# A nanobody against a Hymenobacter DUF6984 protein

The surface this nanobody covers is a stretch of β-strands and their neighboring loops on a DUF6984 family protein from Hymenobacter. It mixes aromatic and aliphatic side chains with acidic ones. The sequence used may be a single domain of the protein. All structures and binding effects here are computed, and none is measured.

Target: MSRPLTAKEHFLVTLLLTGTAYADQLLPCLSEQRVTEMGDGSMGSVQFYPPSVNAERRFGDAVAEVWLKDEDGMSVLVTLLVDQHGQLHELDVWKVDFSPTVNLQIPSCN

Starting nanobody: QVQLVETGGGLVQPGGSLRLSCTASGFISEYPYLTWYRQAPGKQRELVAVIDTETDTTNYTDSVRGRFTISRDNTKNMVYLQMNSLKPEDTAVYYCNVRPRGSWGQGTQVTVSS

Co-folded model of the target and the binder:
């Protein structure tokens, strides 16, 4: 079942897109995006809906990533991926011990 | 961008074993984490295994724990995935990656025929 981005997801995607070649194309469209949650053990990964049909690259290409800390102190790598057409594909959230994400801590911007 | 090349995939019967290998254009010892992922047709990508290069601590997704072993050889600049007791549900394209700032190669197909 697809849903809109949450506020935290919207913020993370905005953070990751800013300064990339994709920013002008994709930032204005974020409020219209829908996602499905991935079965990743509640780490928080989402796939943008609808997924690309017949895409040559099923993973997509990573355009940016950032290391964050979860509330329990564990490192979490957040990666934004696009498909072969430059459209949003996935927001990958990987907690290094595979445990569920409790509350991702957003670093202050410098 | 680091370039990654996966090898060692193939067709195997259930209960069989395969060893996947991965080479990288840069030194794998410089990355905090080495990983294996897989993706089956029509399914989402799944993180399978990770090794921490500072501590050699490993972790696995539950469906492969006890059957798969990730390892590395810094001298040969290789990452491995030893896959034992293979099941049809392990059929997928397998990808290695280095984290952070890795990229995705073509992967290697593993097919477990029932």
């Amino acid at each position: 079942m697809s849903r809109p981005l949450t506020a935290k997801e919207h913020f993370l995607v905005t953070l990751l897109l800013t300064g990339t070649a994709y920013a002008d194309q994709l930032l204005p469209c974020l409020s219209e995006q829908r996602v499905t949650e991935m079965g990743d053990g509640s780490m928080g990964s989402v796939q943008f809906y609808p997924p690309s049909v017949n895409a040559e690259r099923r993973f997509g290409d990573a355009v940016a990533e950032v290391w964050l800390k979860d509330e329990d102190g564990m490192s979490v790598l957040v990666t934004l991926l696009v498909d072969q057409h430059g459209q949003l594909h996935e927001l990958d959230v990987w907690k290094v011990d595979f445990s569920p994400t409790v509350n991702l801590q957003i670093p202050s911007c410098n | 961008q680091v370039q990654l090349v996966e090898t060692g995939g193939g067709l195997v019967q259930p209960g069989g074993s395969l060893r996947l290998s991965c080479t990288a254009s840069g030194f794998i010892s410089e990355y905090p984490y080495l990983t294996w992922y897989r993706q089956a047709p029509g399914k989402q990508r799944e993180l399978v295994a990770v090794i921490d290069t500072e501590t050699d601590t490993t972790n696995y997704t539950d469906s492969v724990r006890g059957r798969f072993t990730i390892s590395r050889d810094n001298t040969k600049n290789m990452v491995y995935l030893q896959m034992n007791s293979l099941k049809p549900e392990d059929t997928a394209v397998y990808y290695c990656n280095v984290r952070p700032r890795g990229s995705w190669g073509q992967g290697t197909q593993v097919t477990v025929s029932s």

Residues are numbered sequentially along each chain, without an antibody numbering scheme. In the starting model, binder Y33, T35, L47 and V50 gather around target W94, while CDR3 lies by target E65, W67 and L77. Binder framework residues R45, Y95 and W104 meet target F59. Each mutant is made from and compared with the parent, the best design at that point.

## 1. Positions 32, 99 and 101

The edits are P to K at position 32 in CDR1, and R to D at position 99 and R to L at position 101 in CDR3. Together they are favored by the calculation.

Binder R101 offers a backbone hydrogen bond to target E65, whereas L101 lies along target A62, V63, A64 and E65, a largely nonpolar stretch that suits leucine. Position 99 looks costly. Arginine forms salt bridges with target E65 and D92, hydrogen-bonds to T79 and touches L77 and W94, while aspartate only brings a like charge near E65. Neither residue at position 32 has a steady contact.

The pose also shifts. Binder Q44 trades its hydrogen bond to the target G39 backbone for one to H89, binder R45 loses target E90, and binder V50 leaves target F98. The leucine is a plausible source of the gain, but no edit is isolated. All three carry forward.

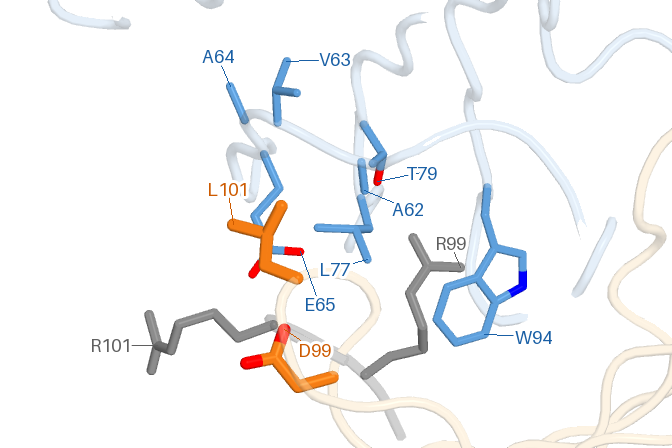
R to D at position 99 and R to L at position 101 near target A62 to E65, L77 and W94, with old side chains gray, new ones orange and target residues blue. Dashes in these pictures mark polar contacts in a single prediction; the text goes by what most predictions agree on, which may be fewer bonds.

## 2. Position 50

With V to I at position 50, in CDR2, the modelled interaction gets much weaker. The parent's valine rests against target W94, but the isoleucine mutant cannot be placed reliably. Isoleucine is just as hydrophobic and one carbon larger, which suggests there is little spare room beside the tryptophan.

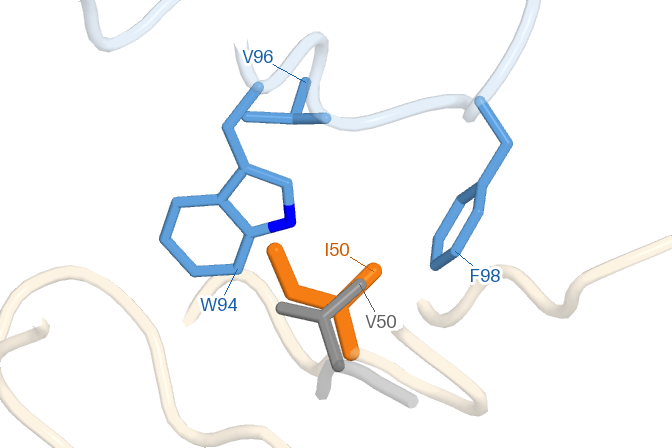
V to I at position 50, beside target W94, V96 and F98.

## 3. Position 50

V to A at position 50 comes out far ahead in the prediction. Alanine keeps the contact with target W94, and binder Q44 gains a hydrogen bond to target Q47. Removing the branched side chain may let the nanobody settle more comfortably against the ring. This mutant becomes the parent.

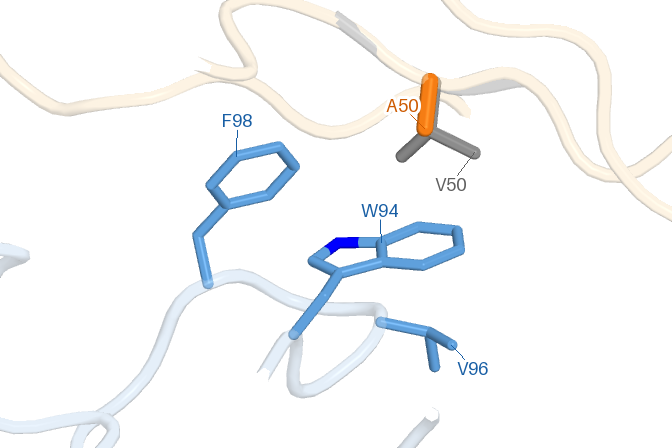
V to A at position 50, with target W94, V96 and F98.

## 4. Position 99

D to S at position 99 is disfavored by the calculation. Serine removes the like charge near target E65 but only grazes that residue, and binder Y95 loses its contact with target R58. Relieving an apparent repulsion is therefore not enough. Aspartate may help shape CDR3, though the contacts do not establish this, and it stays in the parent.

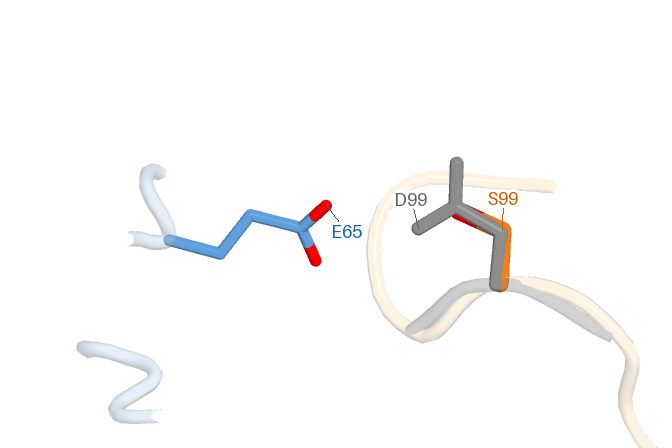
D to S at position 99, next to target E65.

## 5. Position 100

P to K at position 100, in CDR3, is predicted to destabilize the complex severely. Proline sits against target L77, and with lysine no dependable binding mode emerges. Although target acids lie nearby, a flexible cation seems a poor replacement for a compact nonpolar ring that restrains the backbone.

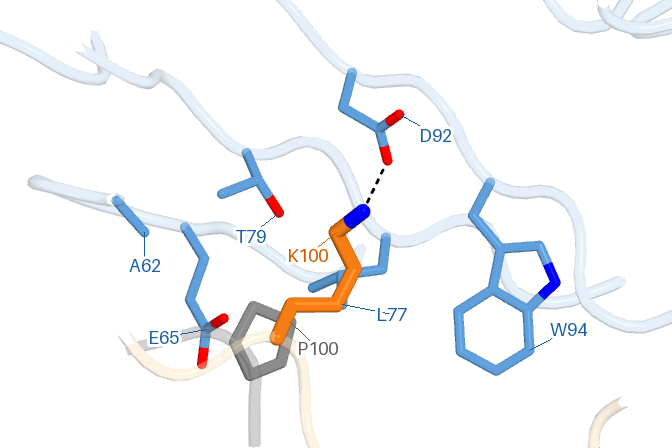
P to K at position 100, near target E65, L77, D92 and W94.

## 6. Position 100

P to Y at position 100 falls far behind in the prediction. Tyrosine could in principle cover target L77 as proline does, yet the mutant's position on the target is uncertain. Offering a ring is evidently insufficient, perhaps because proline's size or backbone geometry matters.

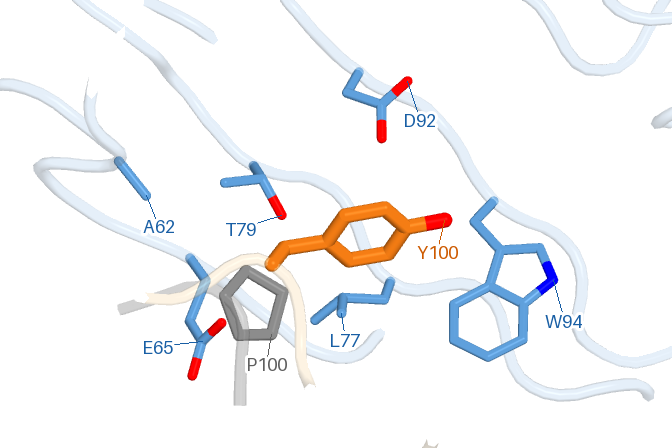
P to Y at position 100, near target E65, L77 and W94.

## 7. Positions 50, 99 and 101

This mutant combines A to V at position 50, D to R at position 99 and L to R at position 101, and is predicted to be strongly deleterious. It gives up alanine against target W94 and leucine along target A62 to E65, and no trustworthy pose shows the arginines recovering their earlier bonds. The sequence differs from the start only by binder K32, so the contacts do not readily explain why the pose is so uncertain.

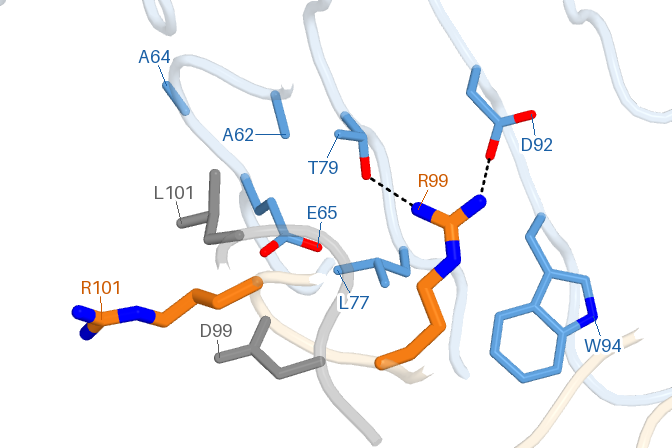
L to R at position 101 and D to R at position 99, with target A62, A64, E65, D92 and W94.

## 8. Position 50

The calculation heavily disfavors A to Y at position 50. Alanine's contact with target W94 gives way to an unresolved binding mode, with no evidence of useful aromatic stacking. Alanine ahead of valine, with isoleucine and tyrosine far behind, points to a size limit.

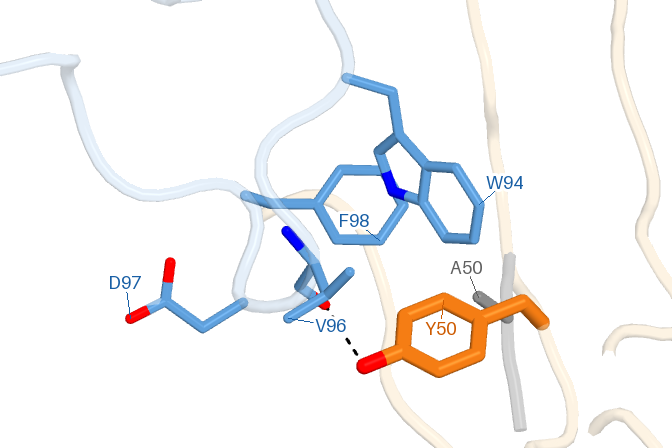
A to Y at position 50, beside target W94, V96, D97 and F98.

## 9. Positions 33, 50 and 99

Y to E at position 33, A to T at position 50 and D to E at position 99 together make the modelled interaction far weaker. The nanobody has no reliable placement. Binder Y33, in CDR1, normally touches target W67, W94 and V96, a nonpolar patch ill suited to a carboxylate. Threonine restores branching beside W94, and glutamate lengthens the acid near target E65. Any of these could contribute.

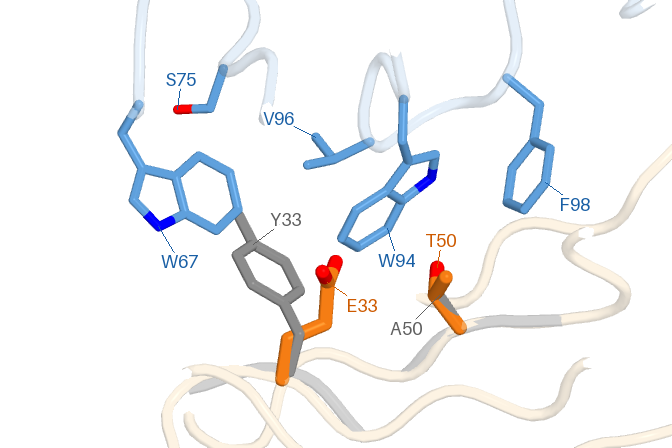
Y to E at position 33 and A to T at position 50, laid onto the parent's pose near target W67, W94 and V96.

## 10. Positions 33, 50 and 59

Here the edits are Y to Q at position 33, A to L at position 50 and N to M at position 59, and the mutant comes out far behind in the prediction. Its pose is unsettled. The edits remove an aromatic ring, add bulk beside target W94 and replace the CDR2 asparagine that lies against target D97 and F98. Methionine cannot be judged separately from the others.

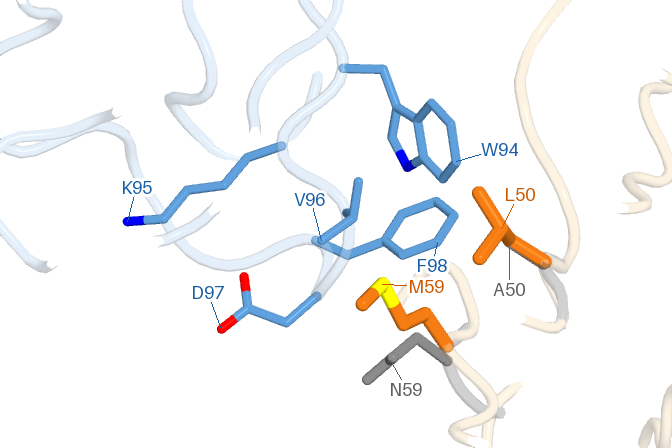
N to M at position 59 and A to L at position 50, laid onto the parent's pose by target W94, D97 and F98.

## 11. Position 100

P to N at position 100 is predicted to be highly deleterious. Proline's contact with target L77 has no clear successor, since the mutant finds no convincing pose. Asparagine is fairly small, so bulk alone is unlikely to explain this position. Loss of proline's rigidity or its snug nonpolar fit could account for lysine, tyrosine and asparagine alike.

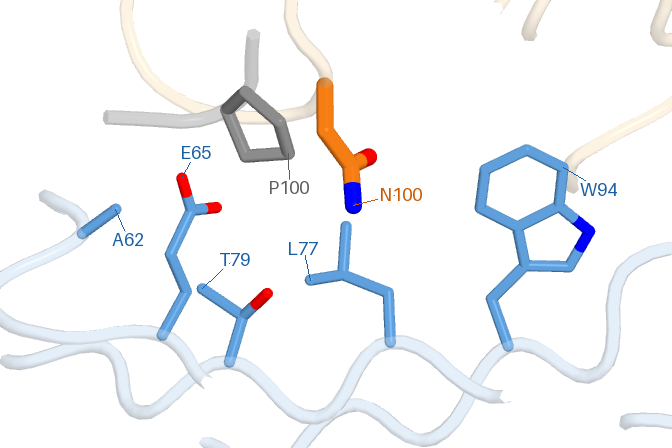
P to N at position 100, near target E65, L77 and T79.

## 12. Positions 33, 59 and 100

Combining Y to V at position 33, N to T at position 59 and P to E at position 100 is predicted to destabilize the complex greatly. The binding mode is uncertain. Valine has less reach across target W67, W94 and V96, threonine alters the side chain facing target D97 and F98, and glutamate replaces proline with a charge by target L77. Losing proline might suffice, but the effects are not separated.

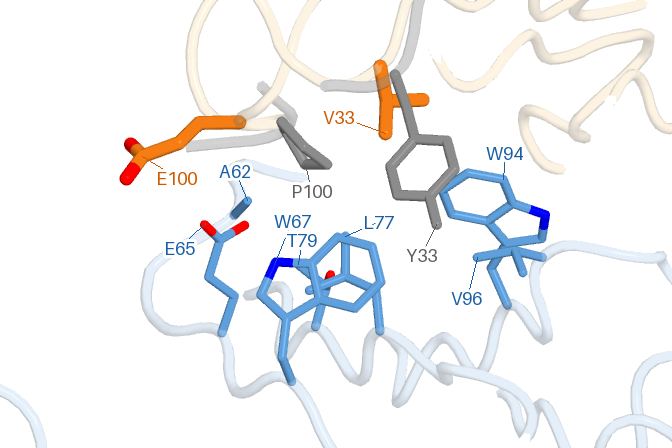
Y to V at position 33 and P to E at position 100, laid onto the parent's pose near target E65, W67, L77 and W94.

## 13. Positions 31, 58 and 99

Y to F at position 31, T to A at position 58 and D to R at position 99 come out behind in the prediction. Positions 31 and 58 make no steady target contact before or after. Arginine regains a salt bridge with target D92, a hydrogen bond to T79 and contact with L77 and W94. Binder R45 also recovers its salt bridge with target E90.

In exchange, binder T35 loses target W94, binder Q39 loses its hydrogen bond to the target R58 backbone, and binder Y95 loses contact with that same residue. The salt bridges may come at the expense of fit elsewhere, although the other two edits could also matter.

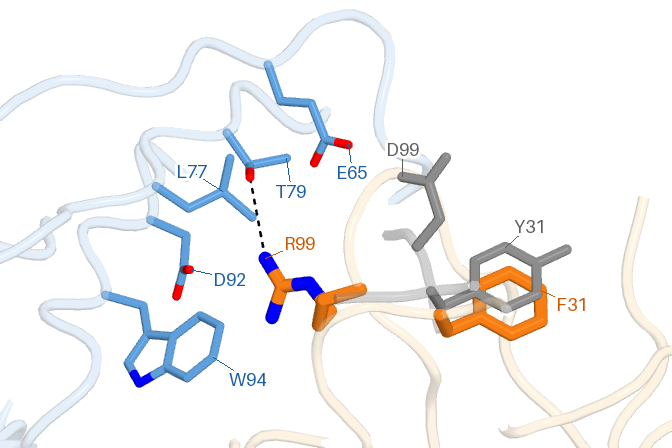
D to R at position 99 and Y to F at position 31, with target E65, L77, T79, D92 and W94.

## 14. Position 33

On its own, Y to Q at position 33 is strongly disfavored by the calculation, and the complex is no longer well defined. A flexible polar amide probably cannot replace tyrosine's broad face against target W67, W94 and V96. This edit alone could account for the outcome of mutant 10.

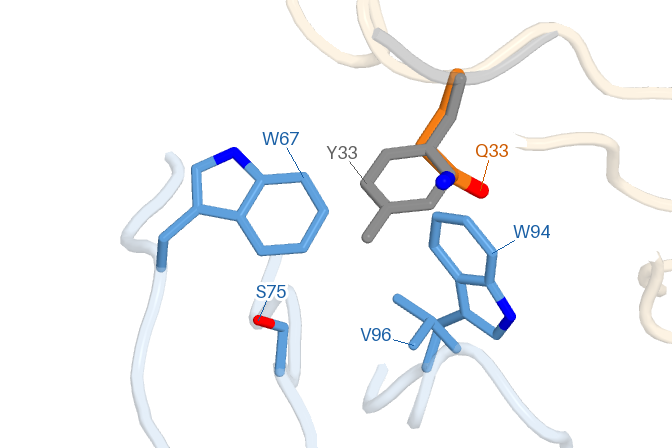
Y to Q at position 33, laid onto the parent's pose among target W67, S75, W94 and V96.

## 15. Positions 50, 99 and 100

A to V at position 50, D to N at position 99 and P to Y at position 100 leave the modelled interaction much weaker. No credible pose shows whether removing the charge near target E65 helps. Valine by target W94 and tyrosine by target L77 each trail the parent's residue in single comparisons, so little can be concluded about asparagine.

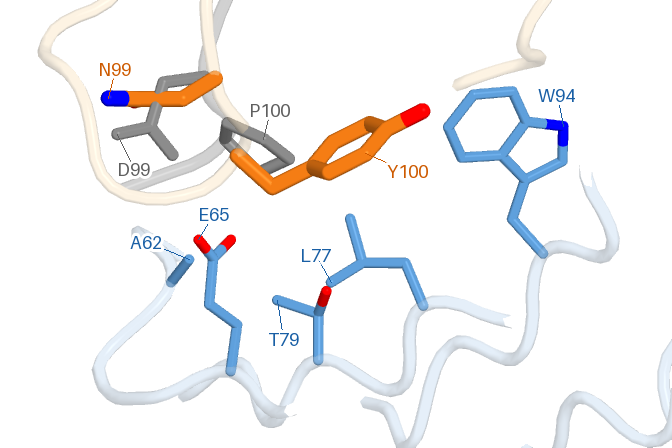
P to Y at position 100 and D to N at position 99, near target E65, L77 and W94.

## 16. Position 101

The prediction puts L to N at position 101 far behind the parent. Leucine covers target A62 to E65, while the mutant cannot be positioned with confidence. Asparagine has a similar shape but is polar, so the result suggests that this stretch prefers a hydrophobic partner. It also supports a role for leucine in mutant 1.

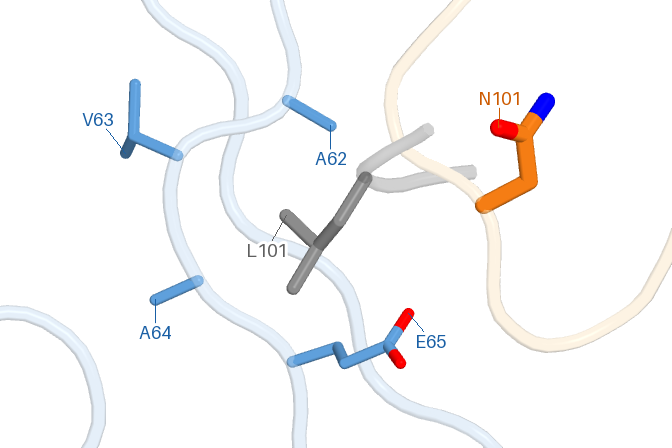
L to N at position 101, laid onto the parent's pose along target A62, V63, A64 and E65.

## 17. Position 33

Y to M at position 33 is predicted to be very deleterious, leaving no dependable pose. Methionine is hydrophobic, but lacks the flat, rigid ring that meets target W67, W94 and V96. Taken with glutamine, this suggests that shape matters here as well as nonpolar character.

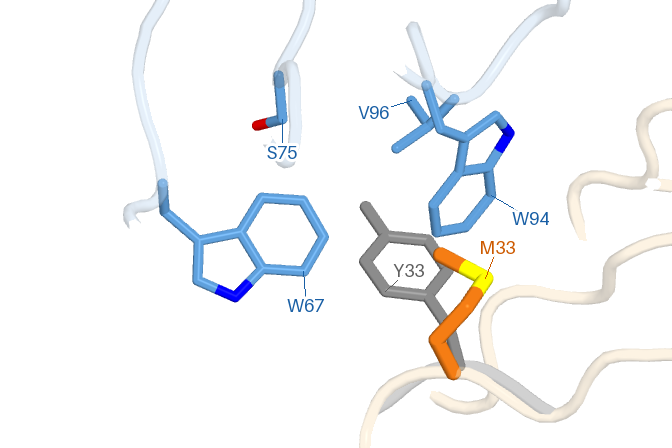
Y to M at position 33, laid onto the parent's pose by target W67, W94 and V96.

## 18. Position 35

T to Y at position 35, in CDR1, is predicted to destabilize the complex sharply. Threonine fits against target W94, whereas the tyrosine mutant has no clear placement. As at position 50, a large ring probably crowds the tryptophan.

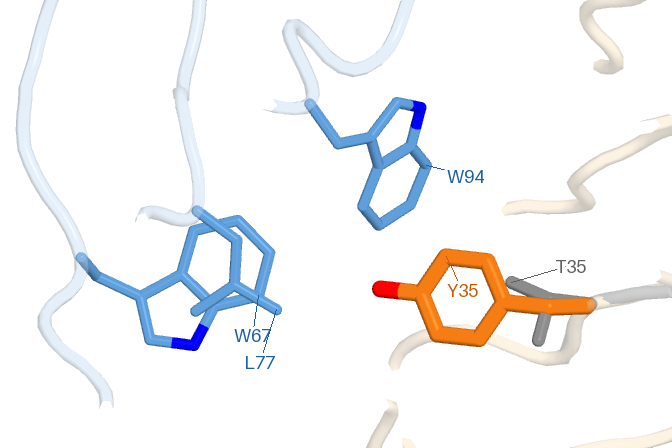
T to Y at position 35, laid onto the parent's pose near target W67, L77 and W94.

## What the predictions favor

The best design is mutant 3, which comes out far ahead of the start and has a confidently predicted interface. It carries P to K at position 32, V to A at position 50, R to D at position 99 and R to L at position 101.

Final nanobody: QVQLVETGGGLVQPGGSLRLSCTASGFISEYKYLTWYRQAPGKQRELVAAIDTETDTTNYTDSVRGRFTISRDNTKNMVYLQMNSLKPEDTAVYYCNVDPLGSWGQGTQVTVSS

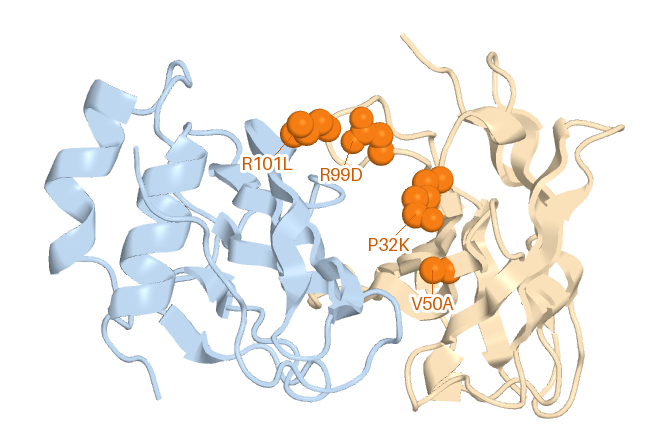
The whole final complex, with the target pale blue, the binder pale orange and side chains that differ from the start as orange spheres.

The predictions favor a close fit around target W94: tyrosine at binder position 33, reaching W67 and V96 as well, with small side chains at 35 and 50. Alanine at 50 is the only single edit that improves on its parent. In CDR3, they favor proline at 100 against target L77 and hydrophobic leucine at 101 along target A62 to E65. Aspartate at 99 is preferred to serine despite the neighboring target E65, for reasons that remain unclear.

Other binder contacts support the modelled interface but are not tested individually. L47, N59 and T61 meet target F98. Q39, R45, Y95 and W104 surround target F59, while binder Q44 hydrogen-bonds to target Q47 and binder R45 pairs with target D92.

The calculations argue against adding bulk at binder positions 35 and 50, removing the ring at 33, replacing proline at 100 or making 101 polar. Extra salt bridges to the target's acids are no guarantee of a better prediction, so the fit against its nonpolar surface is the first thing to preserve.